# Substitutions in a minibinder against a Rhodococcus DUF3052 protein

The target was a DUF3052 domain-containing protein from Rhodococcus.

Target sequence: MTDRQRPAPATGNRLGVHSDMLIAEFGYREDVDHELRGDIRELGGTTVTGDDLDGLADAALLWWRQPDGDLTDELLDAQTLLGPDGYVWLLTPKTGHDGFVDPSVIAEAAETAGMTLTATLDRPDWLGVRLSPPRHRA

Starting minibinder: SFRYRLQRYIISLIRRMLEEGRKKGKYREVAIEFIELKRELLDYFFDEEFFREIRRLYREFRRRR

Here is the predicted structure of the unmutated complex.
């Protein structure tokens, strides 16, 4: 077998998941990317339902579909539970899937919510973008 | 303790901010203000119970929208 068979790193690594990372999850339904969720678990991340979380999380994972409401408001609500250096991974369906979200909608909502795109993740059915809150001056 | 009294005072201020925002229907503006305040408080208050309490206040506010 040729060494060309080196698979891409597990997708959870691209999310920045580490042991004991607490991730608040929003918008979970049966259509989510279950392989991605499995990768998170294998890396030691823990997902909890965001609406059930009474504290802060290291990151949020937001599955959002047109028409799940107002994306800007969902990004703001997710930000309220982030701890230090926390970020949001926004997962939206790709072209050809129900609930497809035009990238311009993502960009506009992120700008209005005061967040910056800092990474992307390409999944078979989902586009992932990492949105980070504004940095405070030192 | 002074630290505990300050924390309770800040919690009372946050409660009032949330209530005033709810009365005025200014949900987005309140969310932004809460996010900014929380971020500042993270520099000075690392007590998990404090952040749990203010998050619970925000969650109650959000549910009543």
């Amino acid at each position: 077998m040729t060494d060309r068979q080196r698979p891409a790193p597990a997708t959870g690594n691209r999310l920045g998941v580490h042991s004991d990372m607490l991730i608040a999850e929003f918008g979970y339904r049966e259509d989510v990317d279950h392989e991605l969720r499995g990768d998170i678990r294998e890396l030691g991340g823990t997902t909890v339902t965001g609406d059930d979380l009474d504290g802060l999380a290291d990151a949020a994972l937001l599955w959002w579909r047109q028409p799940d409401g107002d994306l800007t408001d969902e990004l703001l609500d997710a930000q309220t539970l982030l701890g230090p250096d926390g970020y949001v991974w926004l997962l939206t369906p790709k072209t050809g899937h129900d609930g497809f979200v035009d990238p311009s909608v993502i960009a506009e909502a992120a700008e209005t919510a005061g967040m910056t795109l800092t990474a992307t993740l390409d999944r078979p059915d989902w586009l992932g973008v990492r949105l980070s809150p504004p940095r405070h001056r030192a | 303790s002074f630290r505990y009294r300050l924390q309770r005072y800040i919690i009372s201020l946050i409660r009032r901010m949330l209530e005033e925002g709810r009365k005025k229907g200014k949900y987005r503006e309140v969310a932004i203000e809460f996010i900014e305040l929380k971020r500042e408080l993270l520099d000075y208050f690392f007590d998990e119970e404090f952040f749990r309490e203010i998050r619970r206040l925000y969650r109650e506010f959000r549910r009543r929208r």

All structures and effects on binding were computed, not measured.

1. R28Y and K38N ranked far lower than the starting design, which remained the template, the design to be edited next. On the binder's second helix, R28 had formed salt bridges with target D70 and D73, and K38 had hydrogen-bonded to the backbone of target L82. The variant could not be placed reliably, so its contacts were unknown, but both new side chains lacked the positive charge of the originals.

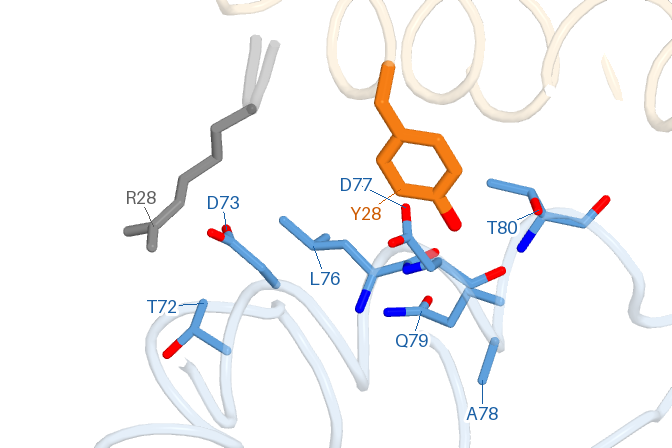
R28Y laid onto the template's pose near target D73 and L76, with the old side chain gray, the new one orange and target residues blue. These views use one predicted model apiece and draw its polar contacts as dashes; the description keeps to bonds found in a majority of the models.

2. R28G, L42H and R55Y were strongly disfavored by the calculation. Again no dependable pose emerged. Besides removing the R28 salt bridges, this step altered binder L42, which had rested against target G83 and P84, and third-helix R55, which had bonded to the backbone of target G50.

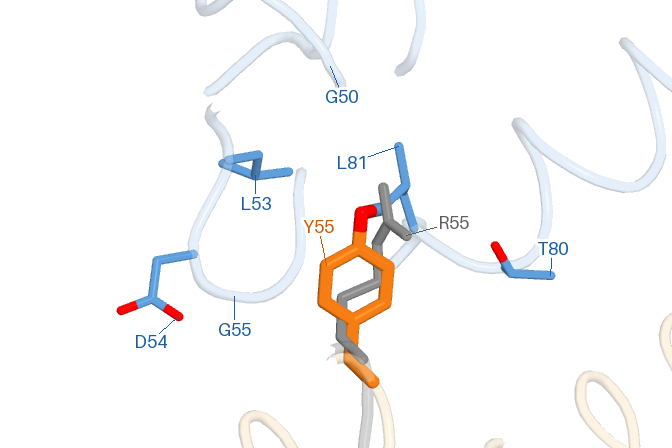
R55Y with target G50, G55 and L81.

3. R55L and R56G left predicted binding about the same, and the template was kept. Leucine gave up the bond to target G50 but lay against target G55, T80 and L81, so nonpolar contact may have made up for it. Binder R56 had only grazed target D54 and had little to lose.

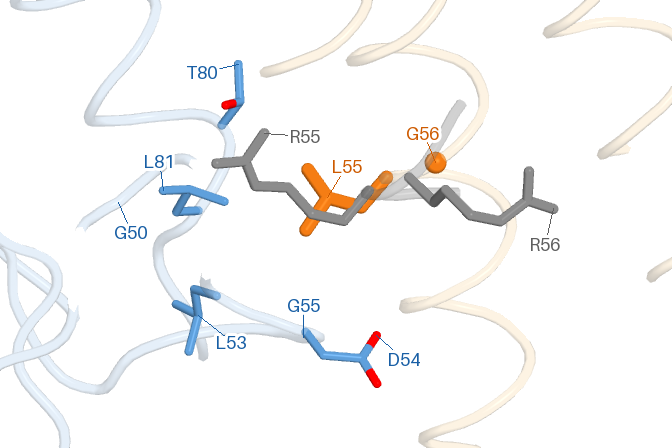
R55L and R56G near target D54, G55, T80 and L81.

4. R55F with R62K ranked lower. The phenylalanine touched only target L81, suggesting that a rigid ring suited this site less well than arginine or leucine. Binder K62, near the end of the third helix, preserved the salt bridge to target D77, though a cost from that substitution could not be excluded.

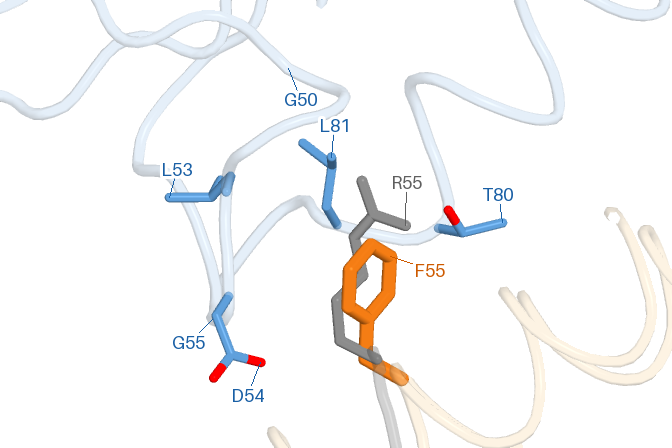
R55F beside target G55 and L81.

5. K38H and R62Y were predicted to diminish binding. The shorter histidine bonded to the backbone of target T80 in place of L82, and the uncharged tyrosine lost hold of target D77. Binder R39 found new backbone bonds along target L82 to P84, apparently without making up the loss.

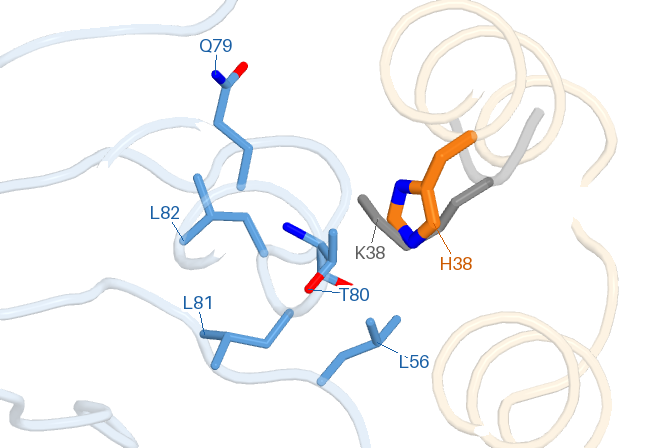
K38H with target T80 and L82.

6. The variant carrying F34I and L42Y was predicted to bind worse. Isoleucine still met target T80, while tyrosine kept target P84 and exchanged G83 for L56. Binder R56 also replaced R59 as the salt-bridge partner of target D54. These modest shifts did not clearly explain the result.

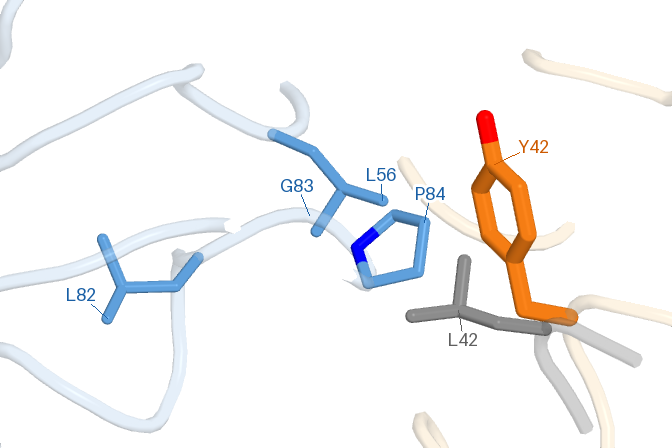
L42Y among target L56, G83 and P84.

7. A31R, R39N and D43N, all on the second helix, ranked higher, and this variant became the template. Binder A31 had touched only target L76. Arginine kept that contact and reached target D73 and D77 to form salt bridges, a good match for this acidic helix. N39 gave up the arginine's bond to target H136, and position 43 had no consistent partner before or after. The new salt bridges were the likeliest source of the gain, although no substitution was tested alone.

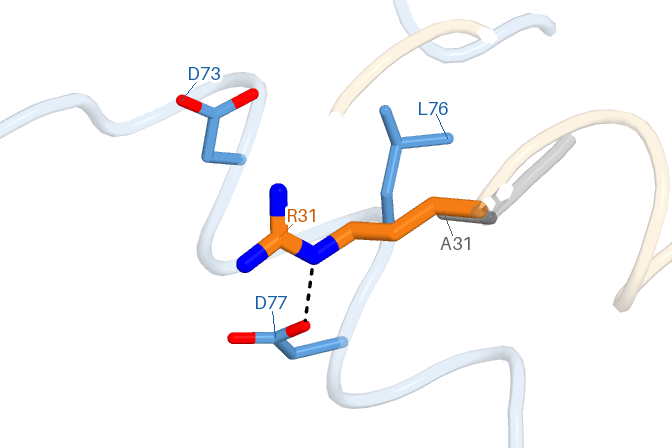
A31R alongside target D73, L76 and D77.

8. R59I and R62N were predicted to diminish binding sharply. In the new template, binder R59 had bonded to the backbone of target D51 and paired with D54, while R62 bridged target D51 and D77. Neither replacement engaged the target. The third helix had probably needed long, positive side chains to reach these aspartates.

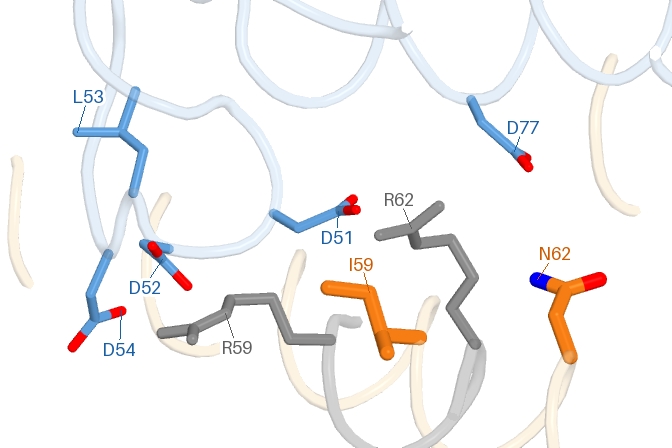
R59I and R62N with target D51, D54 and D77.

9. The calculation disfavored R55G with R62D. Glycine erased the bonds from binder R55 to target T80 and the backbone of G50 and L53, and unlike the earlier leucine it offered no nonpolar contact in return. Binder D62 set a negative charge close to target D77, presumably turning attraction into repulsion.

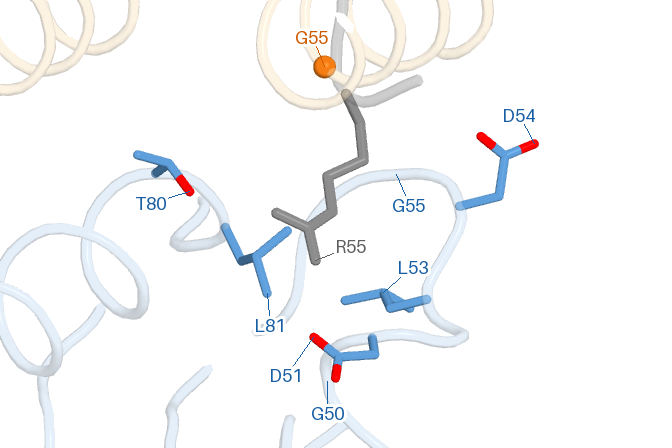
R55G with target G50, L53, T80 and L81.

10. I35L and R56D ranked far lower. Leucine touched the same target residues as isoleucine: L76, Q79 and T80. Binder R56 had formed a salt bridge with target D54 in this template, and aspartate lost it. Since glycine had been tolerated there in step 3, on the earlier template, a negative charge facing the acidic loop was a plausible culprit, though the altered shape at position 35 may also have mattered.

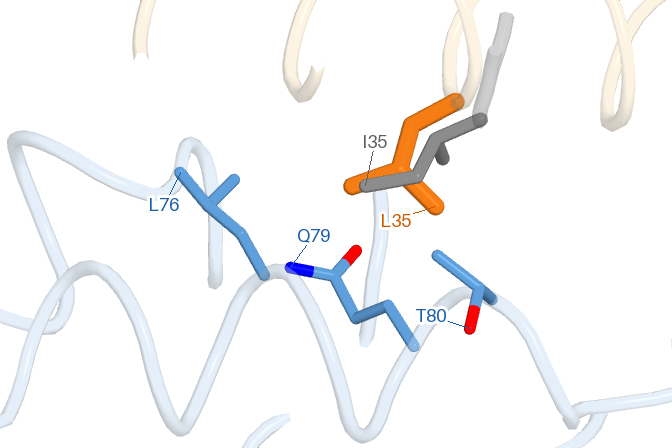
I35L against target L76, Q79 and T80.

11. With F34H and R62E, the design was predicted to bind much worse. Its position on the target was too uncertain to read contacts from. Glutamate reversed the charge that had paired with target D51 and D77, and histidine put a more polar ring where binder F34 had leaned on target T80. Either could have contributed.

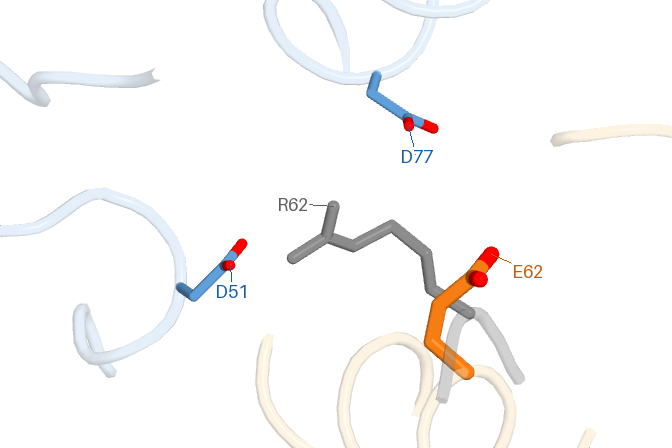
R62E laid onto the template's pose near target D51 and D77.

12. I35V and R52K were predicted to boost binding and were carried forward into a new template. Valine, still branched at the beta carbon but smaller, kept target L76 and Q79 and let go of T80. Binder K52 lay against target G55, where arginine had touched D54. Elsewhere, binder N39 gained a hydrogen bond to target Q79, and F46 met target L56. The smaller side chain may have let the helix settle differently, but the two effects could not be separated.

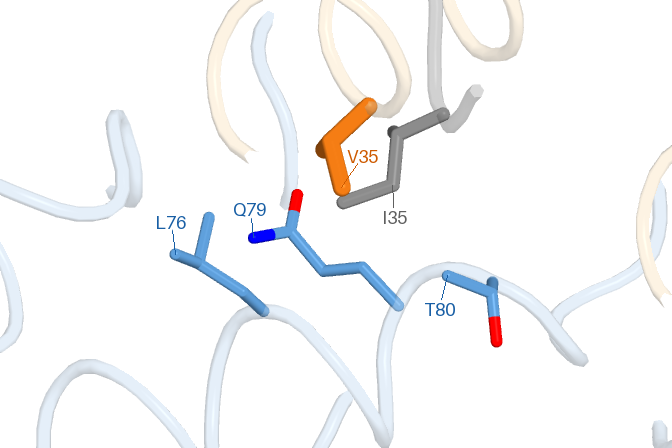
I35V next to target L76, Q79 and T80.

13. R28N, I32N and N43S ranked far below the template. Binder N28 only brushed target D73, without the salt bridges to D70 and D73, and polar N32 nearly lost target L76, which isoleucine had covered. Serine dropped the bond that binder N43 made to the backbone of target H136 in this template. Contacts thus thinned at both ends of the second helix.

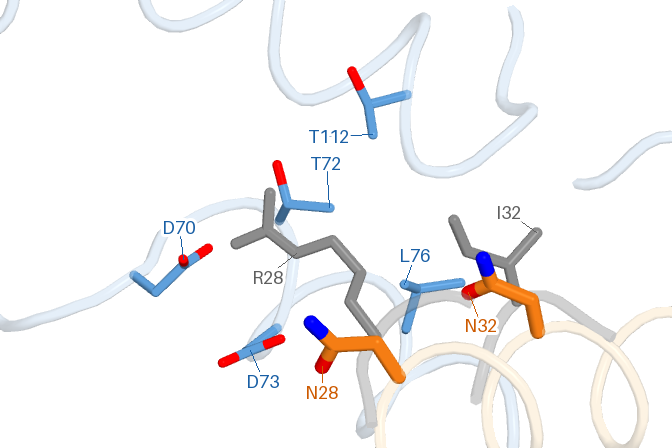
R28N and I32N near target D70, D73 and L76.

14. R31Y together with R62K was disfavored by the calculation. Tyrosine lay against target L76 but gave up the salt bridge to D73, supporting the idea that charge was useful at binder position 31. K62 again retained the bridge to target D77. Both variants containing it ranked lower, however, so lysine could not be assumed to equal arginine there.

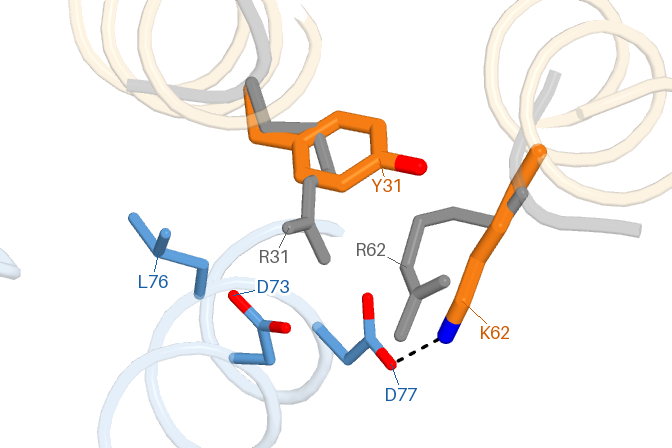
R31Y and R62K with target D73, L76 and D77.

15. R28T, N43I and F46A were predicted to diminish binding greatly. The model could not settle on a complex. Threonine lacked the charge to pair with target D70 and D73, and isoleucine had no side-chain donor for the backbone of target H136. Alanine removed the ring with which binder F46, in the loop after the second helix, had contacted target L56 and P84.

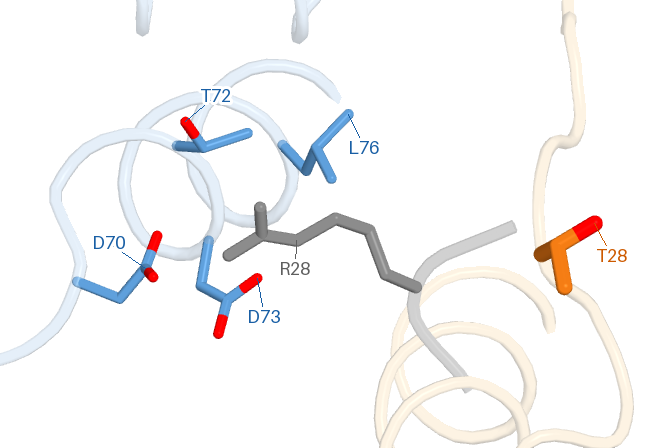
R28T laid onto the template's pose near target D70 and D73.

16. R55S and R59A ranked lower. The two binder arginines had bonded to the backbone of the target's D51 to G55 stretch. Serine bonded instead to the backbone of target T80, and alanine made no lasting contact. Binder R62 gained a salt bridge to target D51, but the short side chains seemed to leave the neighboring loop poorly held.

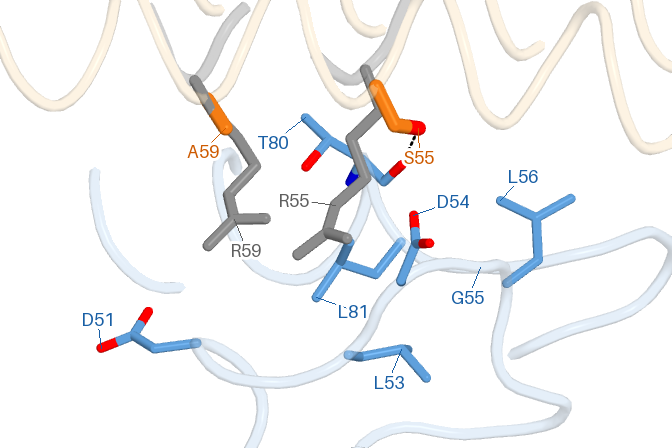
R55S and R59A with target D51, L53, G55 and T80.

17. The pair K38V and R55I was predicted to bind worse. Valine lost the lysine's bonds to the backbone of target Q79 and L82 and its contact with T80. Isoleucine gave up backbone bonds too, but lay against target L56, T80 and L81. Given the tolerance of leucine in step 3, the loss of binder K38 was perhaps the greater cost.

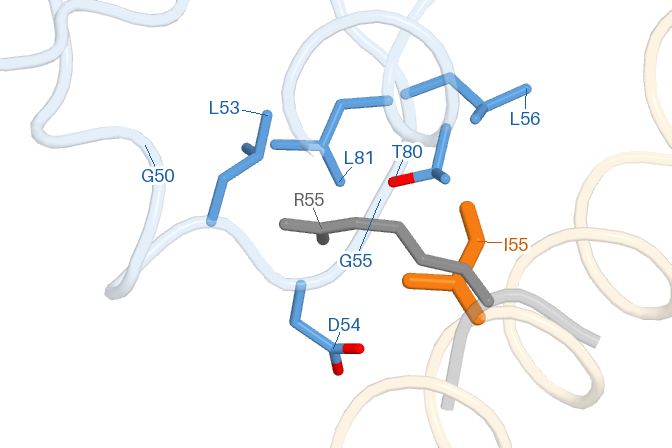
R55I beside target L56, T80 and L81.

The best design was the template from step 12, carrying A31R, I35V, R39N, D43N and R52K. It ranked higher than the start, and its interface was modelled with confidence.

Final sequence: SFRYRLQRYIISLIRRMLEEGRKKGKYREVRIEFVELKNELLNYFFDEEFFKEIRRLYREFRRRR

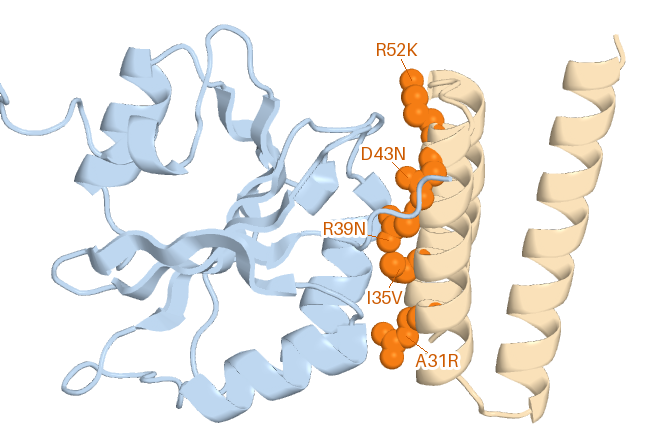
The final complex, with the target pale blue, the binder pale orange and the side chains that differ from the start as orange spheres.

The predictions favored long, positive side chains facing the target's aspartates: binder R28 at D70 and D73, R31 at D73, and R62 at D77. Every variant that replaced R28 ranked far lower, and every one that replaced R62 lost ground, although other substitutions always came with them. Long hydrogen-bond donors were also favored along exposed target backbone, with binder K38 at Q79 and L82, and R55 and R59 at the D51 to G55 stretch. Position 55 appeared to tolerate leucine, but variants with aromatic or very small residues there ranked lower.

Among these polar anchors, the favored design kept nonpolar side chains: binder I32 and a compact V35 at target L76, F34 at T80, and L42, F46 and F51 over the surface formed by P84 and L56. Binder Y58 bonded to target D77 and was never varied. The calculations argued against acidic residues at binder positions 56 and 62, and against trading the arginine and lysine anchors for short, uncharged side chains.